An acidic surface broken by nonpolar patches poses a double problem for a binder: covering the patches sheds water, but the carboxylates beside them are costly to bury without polar partners. This site, on a DUF6176 family protein from Halorubellus, spreads that mixture over helices, strands and loops. All structures and binding outcomes here come from computation, and none has been measured.

Target sequence: MTEVQLARCEVRSGKEDRIRDWYETLANDRFSETAASLVSEGTLTESAFLQQNEGGASYLYVLMEWTDSDDAPPSADETLAIVEEHHDVLAETLVGEDWEELEPLGHMVNPER

Starting minibinder, 71 residues: SGKRWRKLIAAVVEYLSDKLTEEEKEEIKSIFDQVLDENPGMSQMEIRLLLLFFMPQIKEGNLDKIRALVQ

Co-folded model of the target and the binder:
Amino acid sequence: MTEVQLARCEVRSGKEDRIRDWYETLANDRFSETAASLVSEGTLTESAFLQQNEGGASYLYVLMEWTDSDDAPPSADETLAIVEEHHDVLAETLVGEDWEELEPLGHMVNPER
Amino acid sequence: SGKRWRKLIAAVVEYLSDKLTEEEKEEIKSIFDQVLDENPGMSQMEIRLLLLFFMPQIKEGNLDKIRALVQ
């Protein structure tokens, strides 16, 4: 059975477009590197959401689904490079990298997928 | 348990470790293993966040915060 977790972190004021651009890069222009990192971490899905509030703090939400396999995936330099760069972007854009995990209530997966 | 993460931290240490001795690299991996061993209930997200906590310390070659985890 796969694990699913949701965490959020406050985005530094004025960094919302930096986060939008970065996730667009991860999902499009550099997707092969992104996919390699998902394999290495045992991630089945990573979905990112930006909540931009009027008059308040913005939040980055990351929903991750993890394989329940403990197999050791290969590690490649391209995986490590994008993992490092991703960390650098998060350090630039997030307040303190203080992640708040939300309580999981259920994970219903279509058996046909 | 945690075999995938233990393999990943080893690769990360080698990739980022321009400023570390071989002894320091082994110490980092040992501490990561110890945290996982002592906390078998950690979620995958918590382990990922632990790895993200390690990365800037490895890059800077300053292990004080990593060592503090096992005080």

At the start, the binder's N-terminus and helix 1 lie along target D70, E41 and L80. Helix 3 runs from the target's strands, around Q5 and M64, to its helical residues E84 and H87. Mutations are always in the binder, and each variant is built on and compared with the current lead, initially this design.

R4->K with M55->V is probably a neutral change for predicted binding. In helix 1, lysine keeps the hydrogen bonds to target E41 and D70 but gives up S69 and G42. In helix 3, valine still touches target H87 but falls short of V83 and E84. These losses seem tolerable, or are offset by a new bond from binder Q44 to the target T67 backbone. The starting design stays.

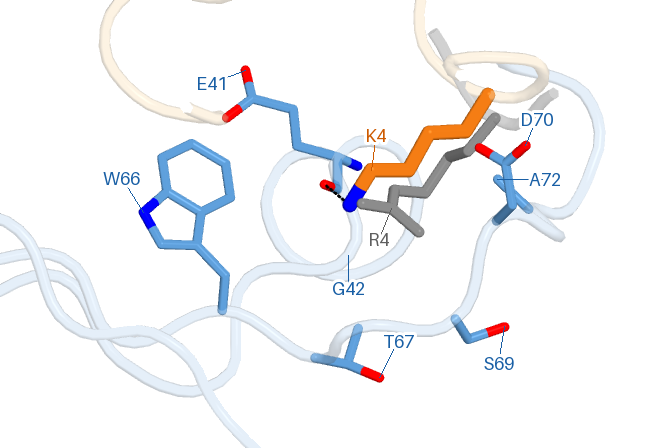
R4->K near target E41, G42, S69 and D70, with the old side chain gray, the new one orange and target residues blue. In every panel, a dashed line is a polar contact in that particular model; the discussion ignores those that don't recur across predictions.

L52->W is predicted to make the binder hold the target far better. Leucine at this helix 3 position meets only target H87, whereas tryptophan spans H86, H87, L90 and W99. The broad indole probably fills a partly aromatic hollow that leucine leaves open. This variant becomes the current lead.

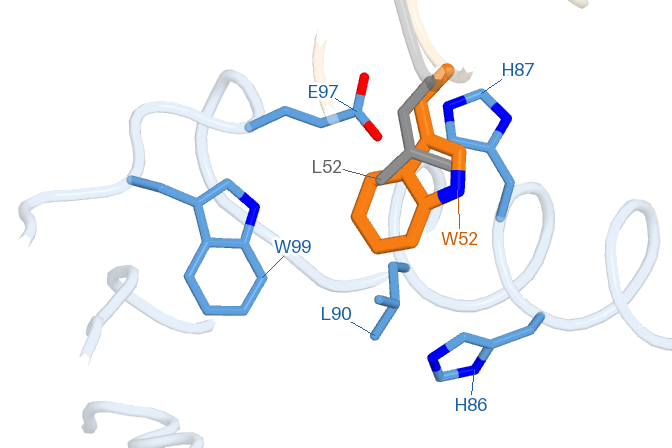
L52->W among target H86, H87, L90 and W99.

In silico, Q44->N with R48->M should lower affinity sharply. Both sit in helix 3. Asparagine stays against target E3 and W66, but methionine, while touching target M64 and W66, loses arginine's salt bridges to target E41 and E46 and its hydrogen bond to T43. Leaving those acids without a countercharge is the likeliest cost, though the mutations are not separated.

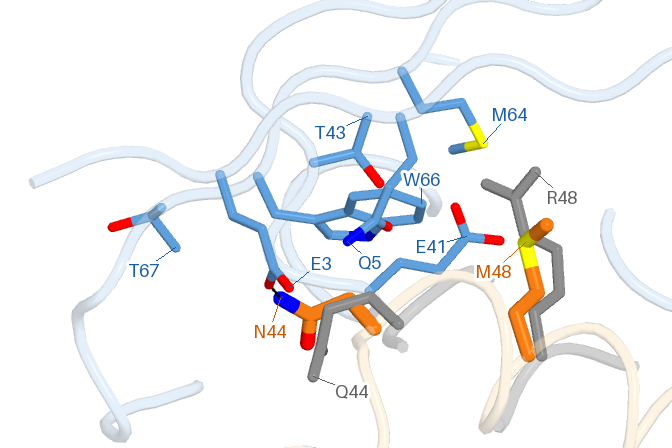
Q44->N and R48->M with target E3, E41, T43, M64 and W66.

K3->E with Y15->R gives a much weaker predicted binder. In helix 1, position 3 loses its backbone hydrogen bond and packing with target D70, plausibly because one acid repels the other. Binder R15 gains a salt bridge to target E84 and keeps L80 and A81, but lets go of D77. The new ion pair does not rescue the variant.

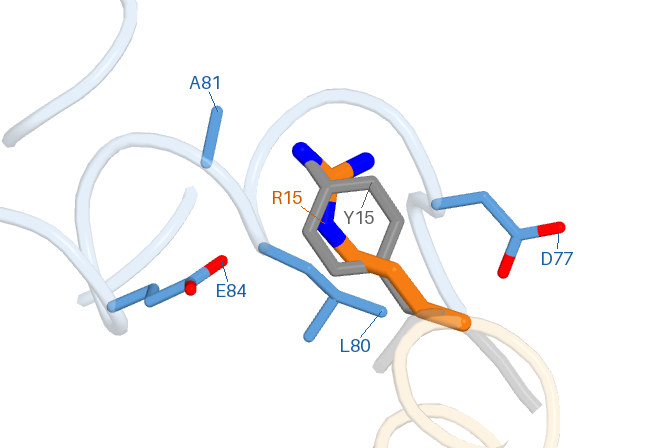
Y15->R beside target D77, L80, A81 and E84.

G2->A with L49->M makes the design bind worse in the model. Methionine rests on target W99 just as leucine does. In the N-terminal loop, however, both position 2 and binder K3 lose their backbone hydrogen bonds to target D70. Glycine may permit a backbone shape there that alanine disfavors.

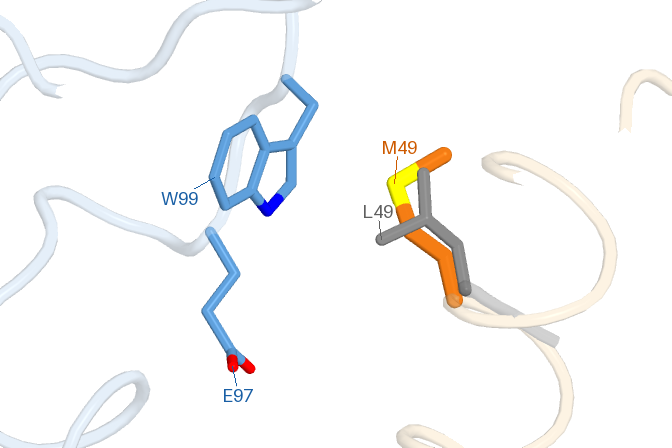
L49->M next to target E97 and W99.

By computation, W5->H with L8->I should reduce affinity greatly. Tryptophan in helix 1 lies against target E41 and W66, while histidine only grazes E41. Isoleucine makes firmer contact with target E41 than leucine does, but binder S43 and Q44 lose bonds to the target's strand at Q5 and E3. Loss of the large ring is a plausible cause.

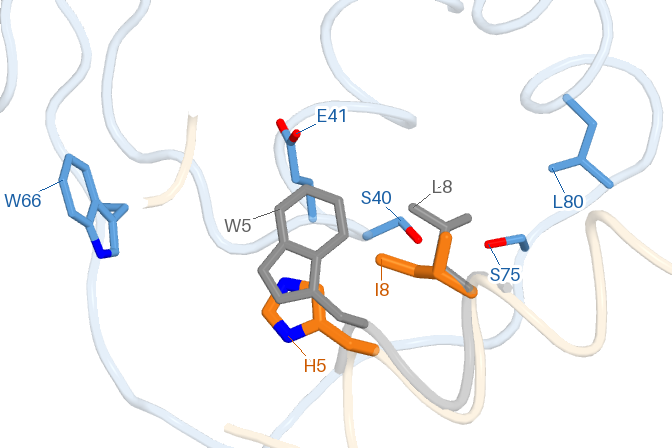
W5->H and L8->I near target S40, E41, W66 and L80.

M45->F, P56->A and K59->R together yield a better predicted binder. All lie in helix 3. Phenylalanine keeps the backbone bond to target Q5 and the contacts with M64, W99 and E101, and adds A7, suggesting a fuller fit against the sheet. Alanine largely withdraws from target H87 but may suit the helix better than proline, and arginine preserves the salt bridges to target E84 and D88. The credit cannot be divided, and all three pass into the current lead.

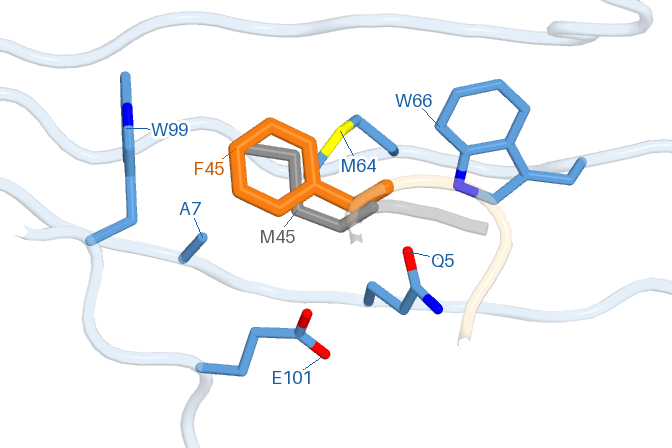
M45->F with target Q5, A7, M64, W99 and E101.

R4->M, Y15->K and M55->S are expected to make the design bind far worse. Arginine donates hydrogen bonds to the target backbone at V39, S69 and D71, which methionine's side chain cannot do. Lysine forms a salt bridge with target E84 but loses A81, and serine scarcely reaches E84. Any of these losses may contribute, and again an added ion pair with target E84 fails to compensate.

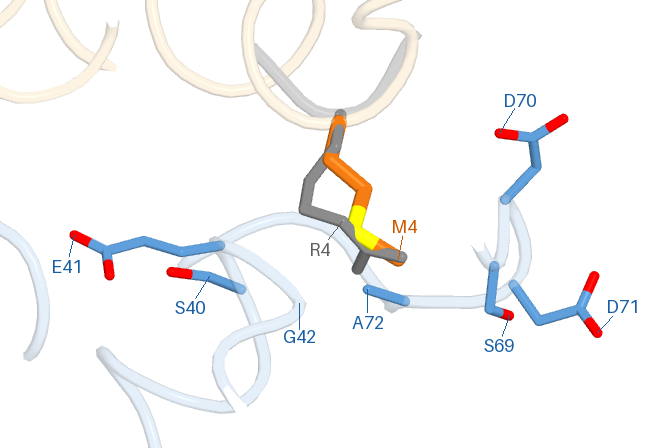
R4->M among target E41, G42, S69, D70 and A72.

In silico, F45->A with R59->A should cut affinity severely. Position 45 retains its backbone bond to target Q5 but loses its packing against A7, M64, W99 and E101. Position 59 loses the salt bridges to target E84 and D88. Helix 3 thus appears to lose an anchor at each end.

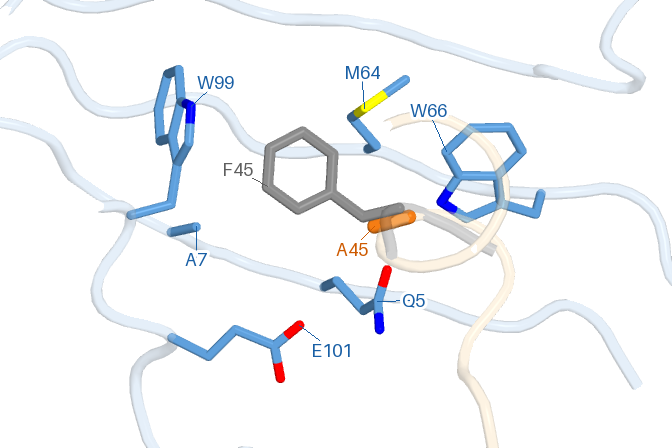
F45->A facing target Q5, A7, M64 and W99.

R48->P is probably a much poorer binder, by prediction. The salt bridges to target E41 and E46, the bond to T43 and the contact with W66 all disappear. This single mutation shows that position 48 is sensitive, although proline may distort helix 3 as well as removing the charge.

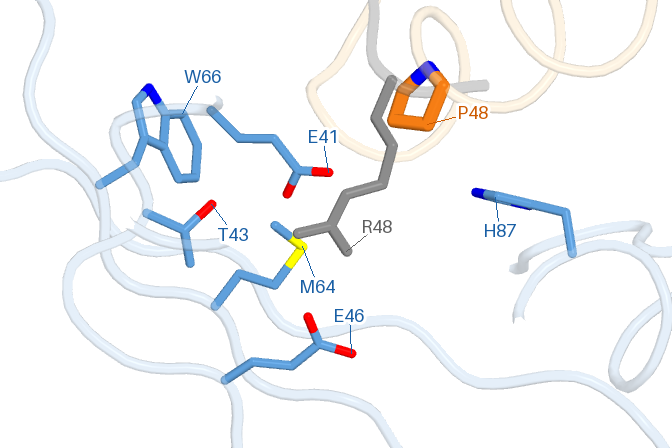
R48->P with target E41, T43, E46 and W66.

R4->F with F45->A makes modelled binding far worse. The variant cannot be placed reliably on the target, so its contacts offer no explanation. The side chains removed are those that bond to the target backbone at V39, S69 and D71 and cover its M64 patch, and losing both may leave too little to fix an orientation.

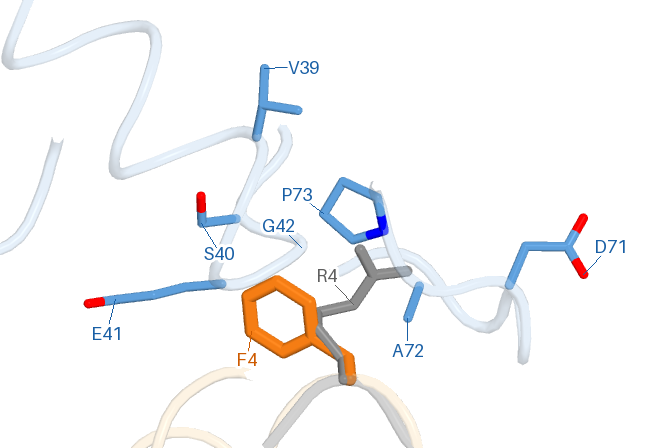
R4->F, with the variant laid onto the earlier design's pose, near target V39, E41, D71 and P73.

In the calculation, L8->I with L16->Y should raise affinity. Leucine at position 16 in helix 1 hardly reaches target E84, whereas tyrosine lies against it and forms a hydrogen bond. Isoleucine keeps target E41 and drops S40, while binder A11 gains target A76 and D77. The tyrosine's reach is an attractive explanation, but neither mutation is tested alone. Both enter the current lead, and the acceptance of isoleucine here casts more suspicion on the earlier W5->H.

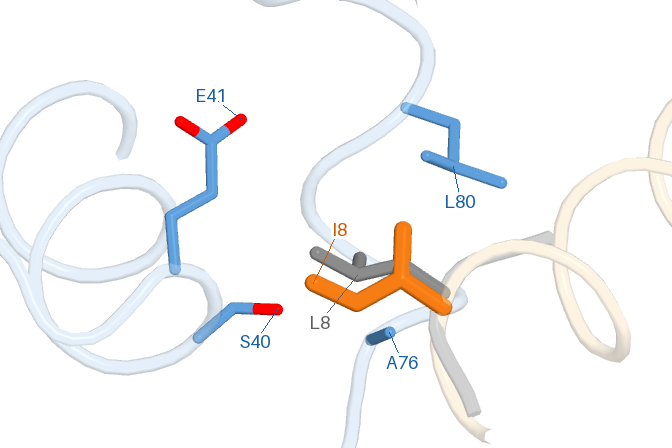
L8->I beside target S40, E41, A76 and L80.

K3->R, F45->I and L49->Y add up to a weaker predicted binder. Tyrosine gains hydrogen bonds to target E97 and W99, but isoleucine loses target A7, and binder positions 2 and 3 lose their backbone bonds to target D70. The new polar contacts apparently do not repay the losses at the sheet and the N-terminus.

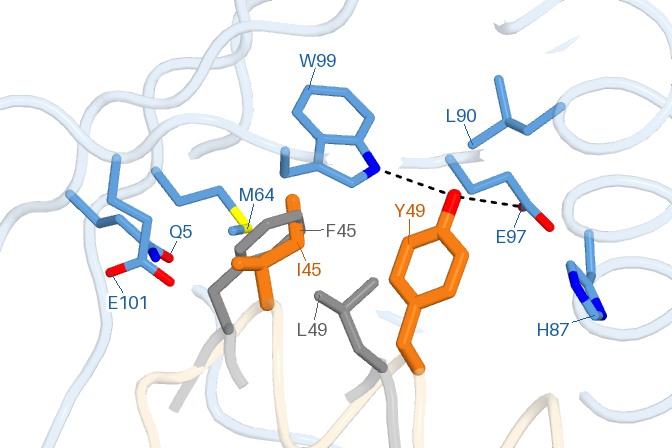
F45->I and L49->Y with target Q5, M64, E97 and W99.

S43->G, F45->E and L49->M are predicted to make the design bind much worse. Glycine removes the binder loop's hydrogen bond to target E101, and methionine keeps target W99. Glutamate loses target A7 and E101 and sets a charge against M64 and W99, probably a costly burial on an already acidic surface. Binder R4 also loses several hydrogen bonds.

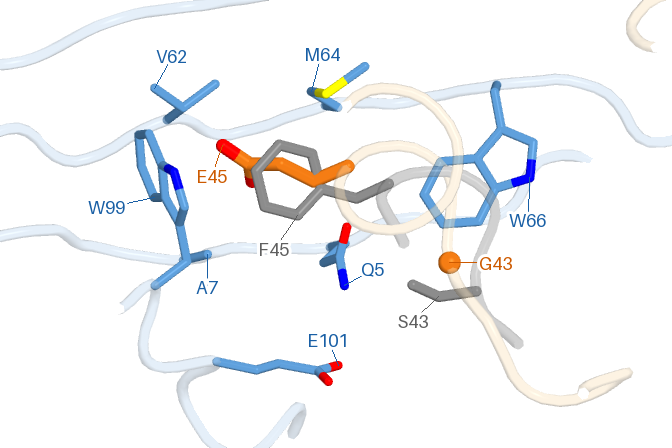
F45->E and S43->G near target A7, M64, W99 and E101.

In silico, S43->D should leave affinity about where it is. Aspartate gives up the bond to target E101, touches Q5 and sits near the like charges of target E3 and E101. The contacts do not explain why this costs so little, though a loop may have room to ease repulsion. The current lead keeps serine.

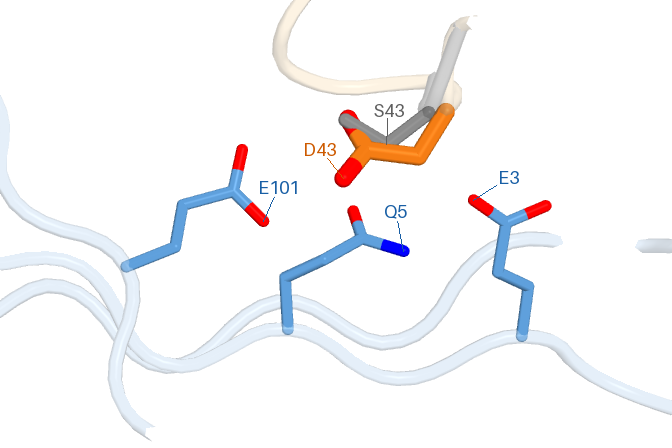
S43->D beside target E3, Q5 and E101.

A56->L is probably neutral for computed binding. Leucine extends from helix 3 to target H87, which alanine only brushes, while binder G2 loses its bond to target D70. Extra bulk here seems to offer no net benefit, and alanine is retained.

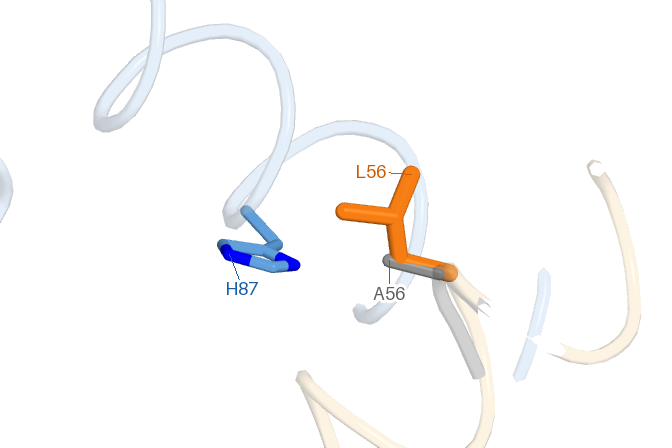
A56->L next to target H87.

E46->K leaves the design binding much as before in the model. At this helix 3 position, a like-charge approach to target E101 becomes a salt bridge, while binder G2 and A11 lose contacts with target D70 and D77, respectively. The changes may cancel, or water may screen the new pair. The mutation is not carried forward.

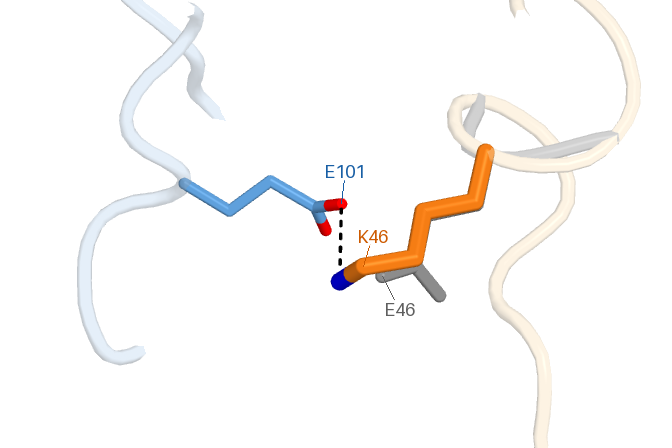
E46->K next to target E101.

The best design overall carries L8->I, L16->Y, M45->F, L52->W, P56->A and K59->R. It is predicted to bind far better than the start, with a confidently modelled interface.

Final sequence: SGKRWRKIIAAVVEYYSDKLTEEEKEEIKSIFDQVLDENPGMSQFEIRLLLWFFMAQIREGNLDKIRALVQ

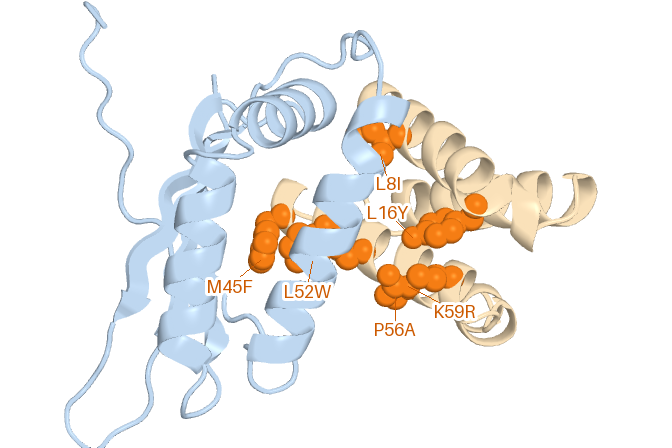
The final complex, with the target pale blue, the binder pale orange and side chains that differ from the start as orange spheres.

The predictions favor a helix 3 that combines large aromatics with well-placed positive charges. The clearest evidence is for binder W52, against target H86, H87 and L90. Binder R48 is favored opposite target E41 and E46. With support only from combined mutations, phenylalanine suits position 45, over target A7, M64 and W99, and a basic residue suits position 59, beside target E84 and D88.

Toward the binder's N-terminus, again judging from combined mutations, the predictions favor G2 and K3 beside target D70, a basic hydrogen bond donor at position 4, and W5 against target E41 and W66. Binder I8 fits beside target E41, and tyrosines at 15 and 16 can both bond to target E84.

They disfavor variants that shrink or charge position 45, strip the charge from 4 or 48, put proline at 48, or bring an acid to position 3. Positions 43, 46 and 56 tolerate the single changes tried, without gain. An added salt bridge is no guarantee on this acidic target: predicted binding improves when packing grows and the main existing charge pairs stay intact.